Minibinder mutations against a Glutamicibacter META domain-containing protein

The target is a META domain-containing protein from Glutamicibacter.

Target sequence: MSGSAEGTWGVKQRGEPWLQLAAEGRILGNDGCNRLMGGWRVDGPGVRFEPLASTLMYCEGVDTWLSTAVTALVEDDELVVFDAEGREIGRLPRVAESD

Starting binder sequence: SKKEEKELFEQIRELVKENIEDIREEHPKLKLSKKEKEELVEAGAKVVFFNMLGNKKISLKERKKIMKKLKKKYNKLARKYFKIPKKYEIKALQ

In silico complex, binder last:
Amino acid sequence: MSGSAEGTWGVKQRGEPWLQLAAEGRILGNDGCNRLMGGWRVDGPGVRFEPLASTLMYCEGVDTWLSTAVTALVEDDELVVFDAEGREIGRLPRVAESD
Amino acid sequence: SKKEEKELFEQIRELVKENIEDIREEHPKLKLSKKEKEELVEAGAKVVFFNMLGNKKISLKERKKIMKKLKKKYNKLARKYFKIPKKYEIKALQ
């Protein structure tokens, strides 16, 4: 796996999507509206997400695309995220350490 | 197992607690007592937990009925305590 998927992707800021992938395979995140938790594992050249639990709130005007994530690839300093049909649904920039 | 489910529920409770704190931080004038927060967290955690684990042995119709009941309880508290119509209510299973 190029560039290891472990780490924080997306700026951890209110209203912004982000994921934190821990070395032990755990995920925490936010889709811009709801907190997310779940698991991830290496799957071929990329990663596969286990179904993400969400806090299920409604936020008018927020595109919660991250909630449908199924797989991802690390390309340069981005996590490129795909849905169940293999369509790219968004990208999250790698966040520098302690940011 | 029962131990794993208990641990999962506690993780979900923490997740919901963090989500409610996110809401409170976005609205600095919103004040929630410890009891109000605990009620919201418990009700929200039950919705999330059931949505995640559910009972896969029951029909879709029965599952929707249970989710509707759990959502209704959470949404009643959310309307009462957040006082921001429709925002932060639980709407969909998907």

All structures here are computer models, and every effect on binding is predicted from those models rather than measured.

1. With Tyr88→Glu in place, predicted binding falls far below that of the template, the best design so far and at this point the starting binder. Binder Tyr88 lies in a loop and only grazes target Met57, Tyr58 and Cys59, yet the mutant cannot be placed reliably on the target. Such light contacts do not explain the loss, though the aromatic ring may support the binder's own loop. Tyr88 stays.

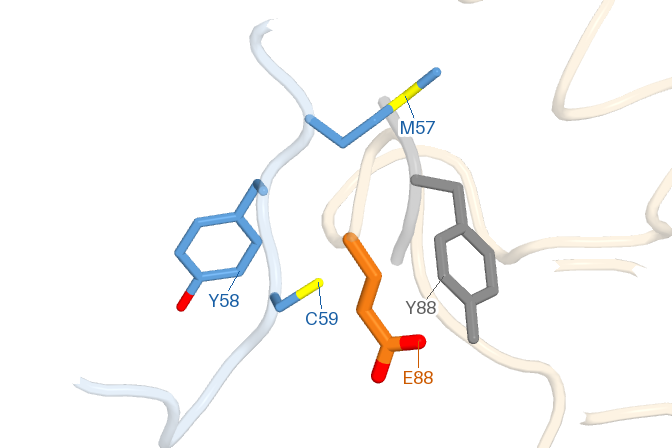
Tyr88→Glu with the mutant laid onto the template's pose, showing the old side chain in gray, the new one in orange and target Met57, Tyr58 and Cys59 in blue. Only one of the repeated predictions is pictured each time, with dashes for its possible hydrogen bonds; the discussion ignores those that don't recur across predictions.

2. Against the template, Lys86→Leu likely ties on predicted binding. The binder's loop lysine only brushes target Tyr58, and the leucine makes no lasting contact, so this side chain seems to contribute little. A salt bridge appears elsewhere, between binder Glu26 and target Arg14, without a net benefit. The template is unchanged.

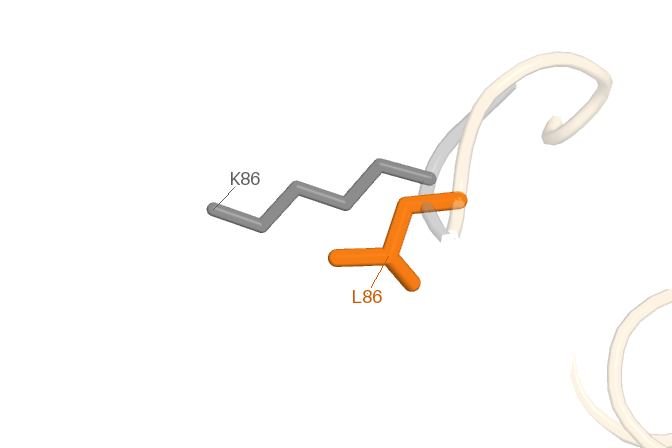
Lys86→Leu, with no target residue near enough to be drawn.

3. As a variant of the template, Glu21→Trp is predicted to bind the target equally well. Neither side chain at this helix 1 position engages the target steadily, which probably explains why so large a change is tolerated. Binder Lys91 gains a backbone-to-backbone hydrogen bond with target Leu56, but the mutation is not carried forward.

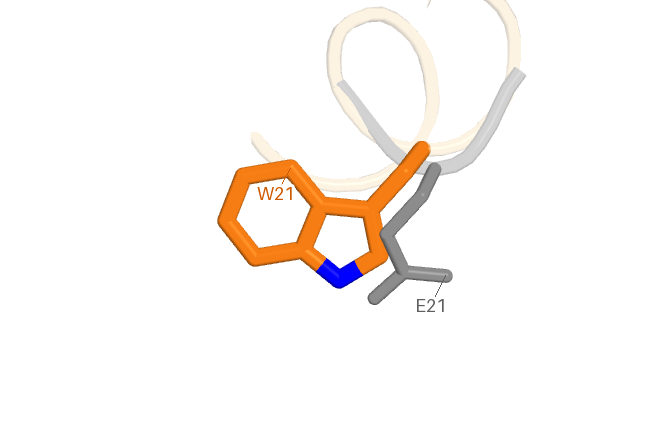
Glu21→Trp, with no target residue within drawing range.

4. With Ile90→Arg in place, predicted binding drops sharply. The binder's loop isoleucine rests against target Leu56, whereas the mutant has no well-defined binding position. A long, charged side chain is probably a poor partner for that hydrophobic leucine. The template keeps Ile90.

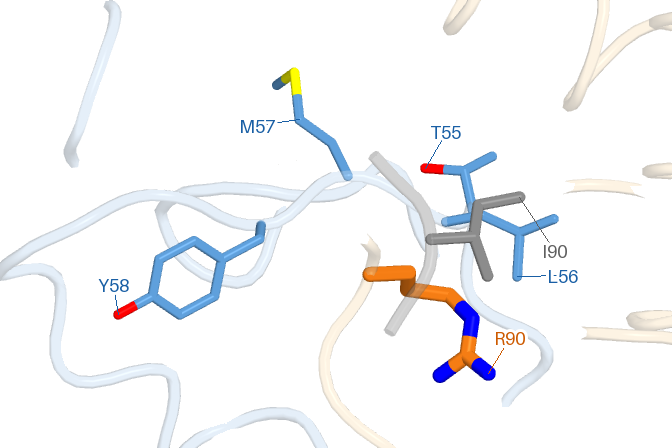
Ile90→Arg beside target Thr55, Leu56, Met57 and Tyr58.

5. Against the template, Leu15→Tyr is expected to lose heavily on binding. Binder Leu15, on helix 1, nestles among target Arg35, Leu36, Met37 and Thr55. With tyrosine there, no dependable complex emerges, suggesting that the site fits a compact aliphatic side chain and cannot take a rigid ring. Leu15 is retained.

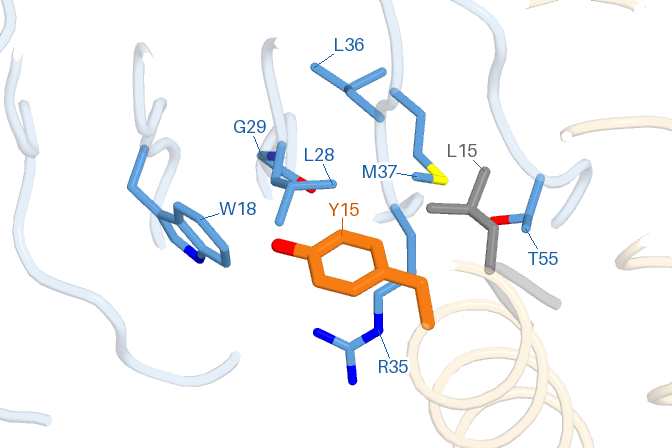
Leu15→Tyr among target Trp18, Leu28, Gly29, Arg35, Leu36, Met37 and Thr55.

6. The Glu18→Asp mutant is modelled as about as effective a binder as the template. Binder Glu18, on helix 1, lies along target Arg35 and forms a salt bridge with it. The shorter aspartate keeps the contact but loses the bridge, while binder Glu26 gains one with target Arg14. Either the original bridge matters little or the new one compensates. Glu18 stays.

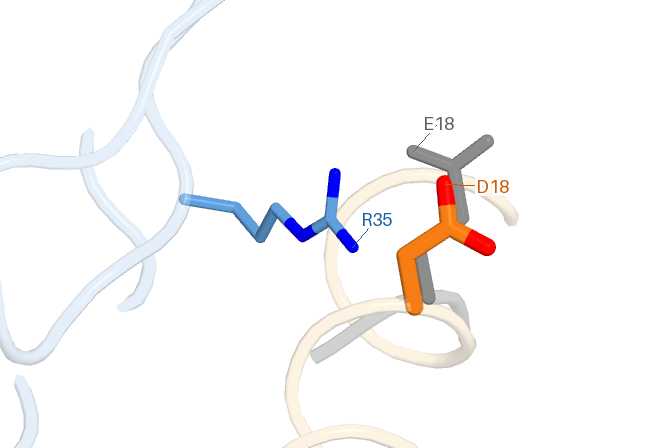
Glu18→Asp next to target Arg35.

7. With Leu15→Phe in place, computed binding falls steeply. The leucine's fit against target Arg35, Leu36, Met37 and Thr55 gives way to an uncertain placement of the whole binder. Phenylalanine lacks tyrosine's hydroxyl yet also fares very badly, which points to the ring's bulk and shape as the problem. The mutation is dropped.

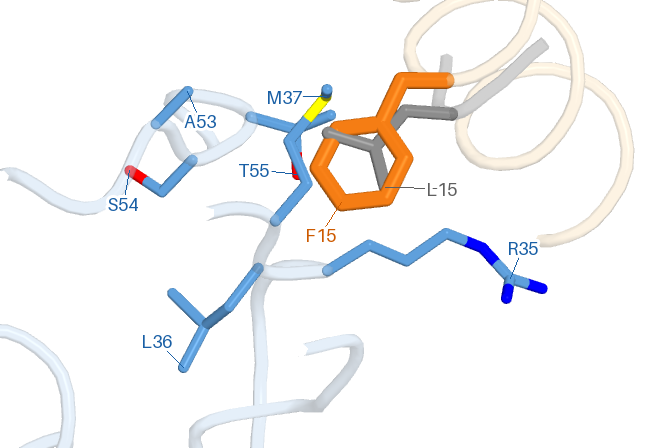
Leu15→Phe with target Arg35, Leu36, Met37, Ala53, Ser54 and Thr55.

8. Against the template, Ala78→Leu likely wins on predicted binding. Binder Ala78, on helix 3, has no stable contact with the target, but leucine reaches target Met57. Binder Ile90 also comes to lie against Met57, while the backbone hydrogen bond between binder Glu89 and target Tyr58 is lost. Better hydrophobic cover for the methionine apparently outweighs that loss. This mutant becomes the template.

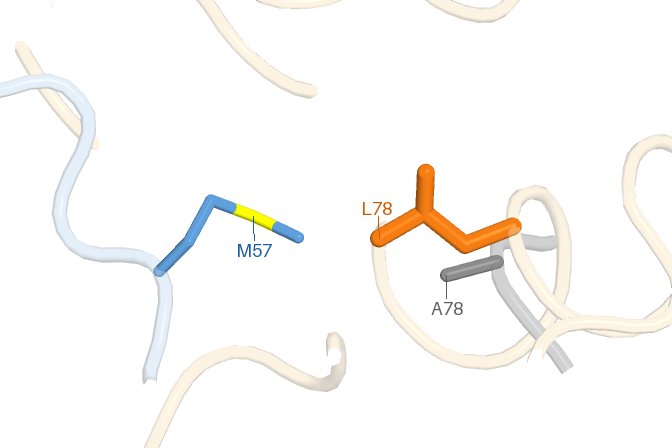
Ala78→Leu next to target Met57.

9. As a variant of the new template, Asn19→Gln is predicted to be an equally effective binder. Binder Asn19, on helix 1, touches target Thr55 and hydrogen-bonds to it. Glutamine keeps both interactions, adds hydrogen bonds to the backbone of target Cys33 and Arg35, and contacts target Arg35 and Met57. The added contacts bring no clear gain, perhaps because a longer side chain costs more to hold still. Asn19 stays.

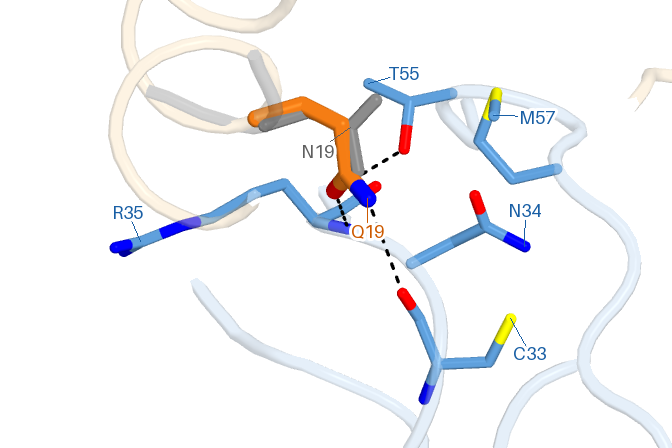
Asn19→Gln among target Cys33, Asn34, Arg35, Thr55 and Met57.

10. With Asp22→Trp in place, predicted binding falls a long way. Binder Asp22, on helix 1, forms a salt bridge with target Arg35, and the mutant finds no convincing position on the target. Tryptophan both removes the negative charge and adds considerable bulk, and either could be responsible. The template keeps Asp22.

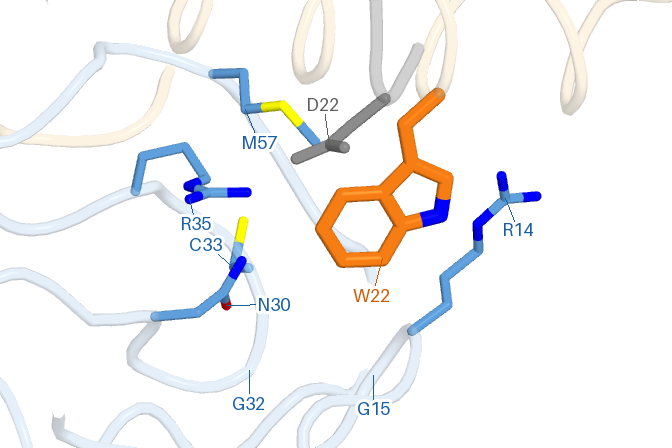
Asp22→Trp with nearby target residues, including Arg14, Asn30, Cys33, Arg35 and Met57.

11. Against the template, Val48→Ser is expected to lose on binding. Binder Val48, on helix 2, sits against target Ser54 and Thr55. Serine trades that packing for a hydrogen bond to the Ser54 backbone, and binder Ile12 picks up a contact with target Ala53. The new bond probably cannot repay the lost nonpolar contact, since a hydroxyl bonds readily to water too. Val48 is retained.

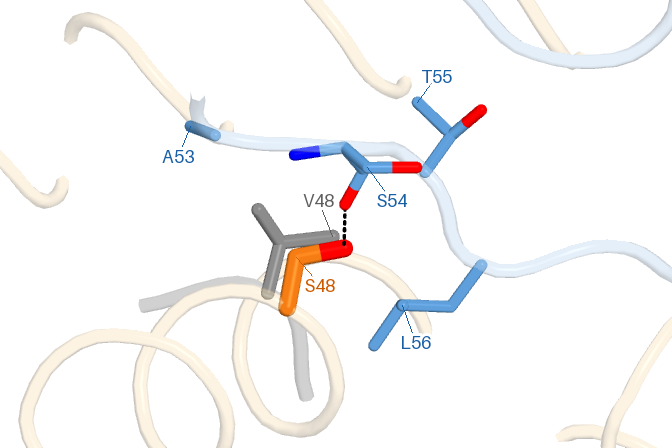
Val48→Ser beside target Ala53, Ser54, Thr55 and Leu56.

12. As a variant of the template, Val47→Met is predicted to be a weaker binder. Binder Val47, on helix 2, only skims target Leu56. Methionine makes fuller contact with that residue, and binder Leu93 now meets it too. These gains do not explain the decline, and the mutation is not kept.

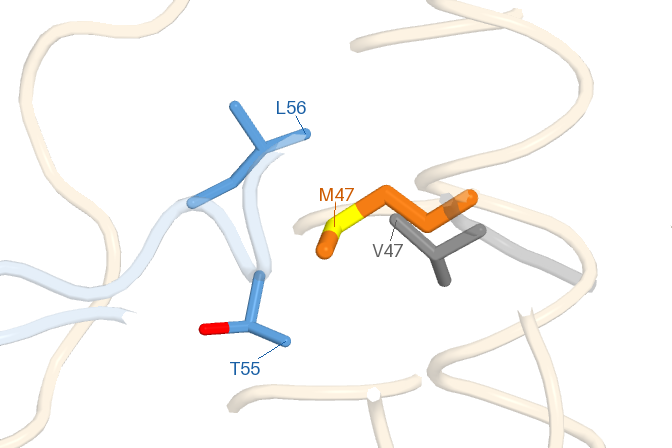
Val47→Met near target Thr55 and Leu56.

13. With Asn19→Asp in place, modelled binding drops severely. The binder's asparagine hydrogen-bonds to target Thr55, whereas the aspartate mutant yields no trustworthy complex. Aspartate is almost the same size, but it is charged and its side chain cannot donate a hydrogen bond. Since glutamine is tolerated, the site seems to prefer a neutral amide. Asn19 stays.

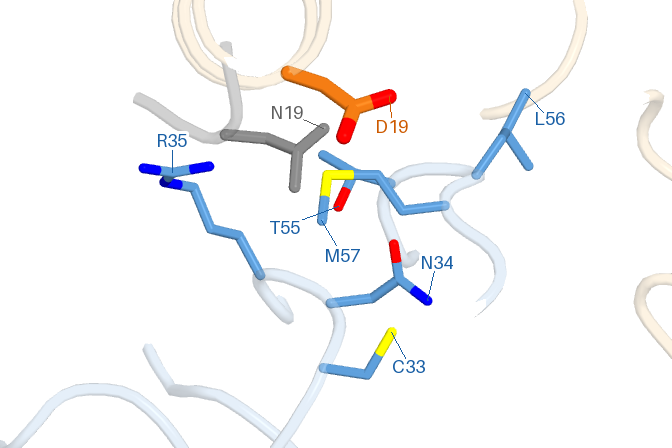
Asn19→Asp with target Cys33, Asn34, Arg35, Thr55, Leu56 and Met57.

14. Against the template, Gln94→Leu likely ties on computed binding. Gln94, the binder's C-terminal residue, leans on target Leu56, while the leucine has no persistent target contact. Chain ends are often mobile, which may be why this contact is dispensable. The template is unchanged.

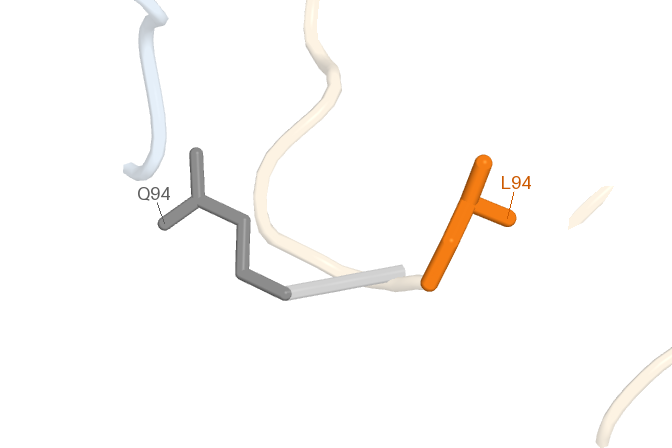
Gln94→Leu with the template laid onto the mutant's pose and no target residue close enough to show.

15. The Tyr88→Phe mutant is predicted to bind about as well as the template. The binder's tyrosine makes only glancing contact with target Met57 and Tyr58. Phenylalanine makes no consistent contact, and binder Leu93 gains one with target Leu56. Taken with the glutamate mutant, this suggests that the ring matters, perhaps to the binder's own structure, and the hydroxyl does not. Tyr88 stays.

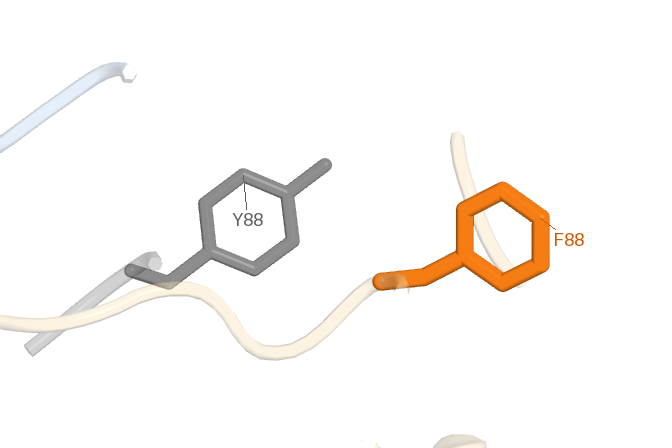
Tyr88→Phe with the template superimposed on the mutant's pose and no target residue near enough to appear.

16. With Leu15→Met in place, predicted binding falls. Methionine meets the same target residues as leucine, namely Arg35, Leu36, Met37 and Thr55, so the contacts alone do not account for the loss. Its flexible chain may adapt to the site better than an aromatic ring while filling it less snugly than branched leucine. The template keeps Leu15.

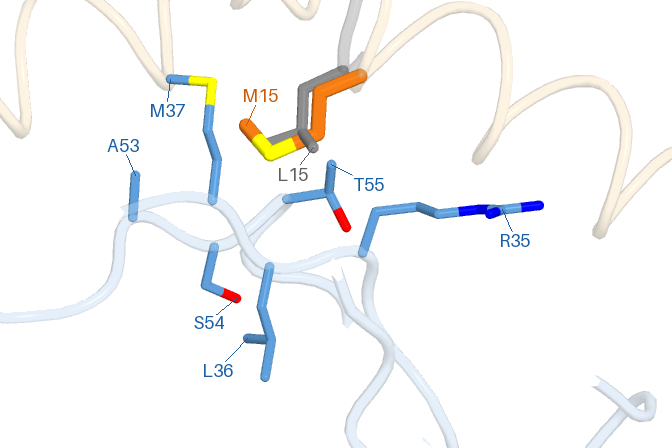
Leu15→Met among target Arg35, Leu36, Met37, Ala53, Ser54 and Thr55.

17. Against the template, Gln11→Phe is expected to lose on binding by a wide margin. Binder Gln11, on helix 1, rests on target Met37. Phenylalanine keeps that contact and also reaches target Leu28, but binder Ile90 loses its contact with target Leu56. The ring may shift how the binder sits, at the expense of packing elsewhere. Gln11 is retained.

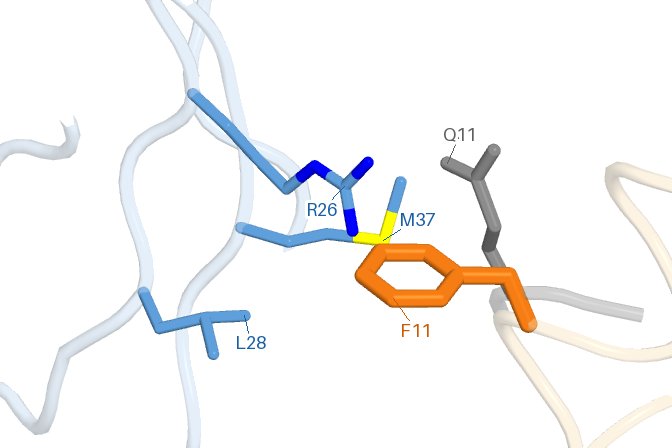
Gln11→Phe beside target Arg26, Leu28 and Met37.

18. As a variant of the template, Met52→Tyr is predicted to be a stronger binder. Binder Met52, on helix 2, contacts only target Ala53. Tyrosine lies across target Pro51, Leu52 and Ala53 and hydrogen-bonds to the Pro51 backbone, while binder Ile12 gains a contact with target Met37. A broad ring tipped with a hydroxyl plausibly suits this target loop, which offers both nonpolar surface and an accessible backbone. The mutation is carried forward.

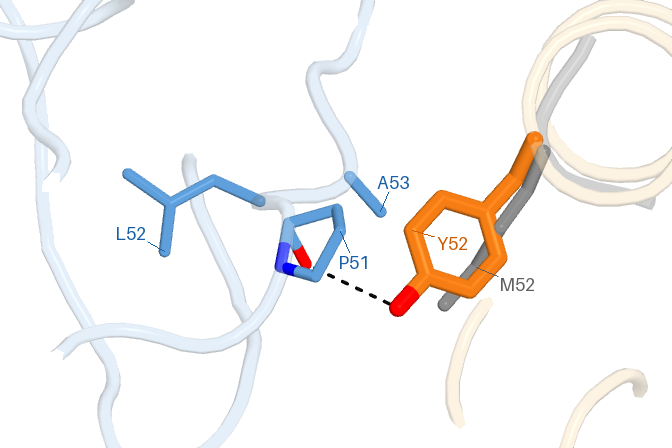
Met52→Tyr with target Pro51, Leu52 and Ala53.

The best design overall combines Ala78→Leu and Met52→Tyr. It is predicted to bind far better than the starting binder, and its interface is modelled with confidence.

Final binder sequence: SKKEEKELFEQIRELVKENIEDIREEHPKLKLSKKEKEELVEAGAKVVFFNYLGNKKISLKERKKIMKKLKKKYNKLLRKYFKIPKKYEIKALQ

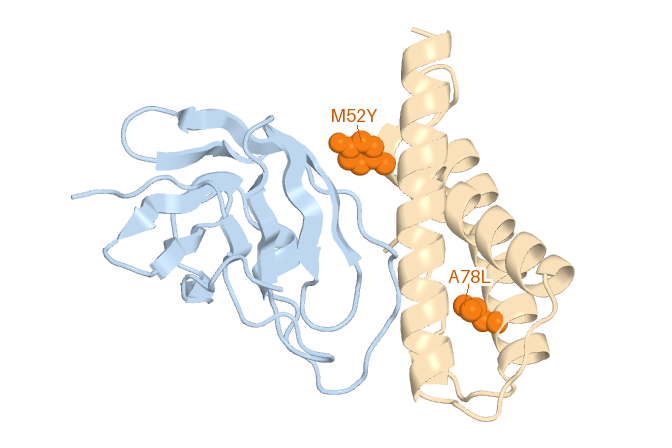
The whole final complex, with the target in pale blue, the binder in pale orange and the mutated binder side chains, Leu78 and Tyr52, as orange spheres.

The predictions favor a binder that covers the target loop from Pro51 to Tyr58 with well-fitted, largely nonpolar side chains. On the binder, that means tyrosine at 52 for target Pro51 to Ala53, valine at 48 for target Ser54 and Thr55, leucine at 78 for target Met57, and isoleucine at 90 for target Leu56 and Met57. Along binder helix 1, they favor leucine at 15 against the target's Arg35 to Met37 strand, a neutral amide at 19 to hydrogen-bond with target Thr55, and glutamine at 11 beside target Met37. Acidic binder residues at 18, 22, 25 and 26 pair with target Arg35 and Arg14, although aspartate can stand in at 18. An aromatic ring at binder position 88 appears worth keeping despite its scant target contact.

The predictions disfavor aromatic rings at binder positions 11, 15 and 22, methionine at 15 or 47, serine at 48, acids at 19 or 88, and arginine at 90. Extra contacts alone do not ensure better predicted binding. The favored mutations extend the binder's reach onto the target loop while preserving the packing of binder Leu15, Val48 and Ile90.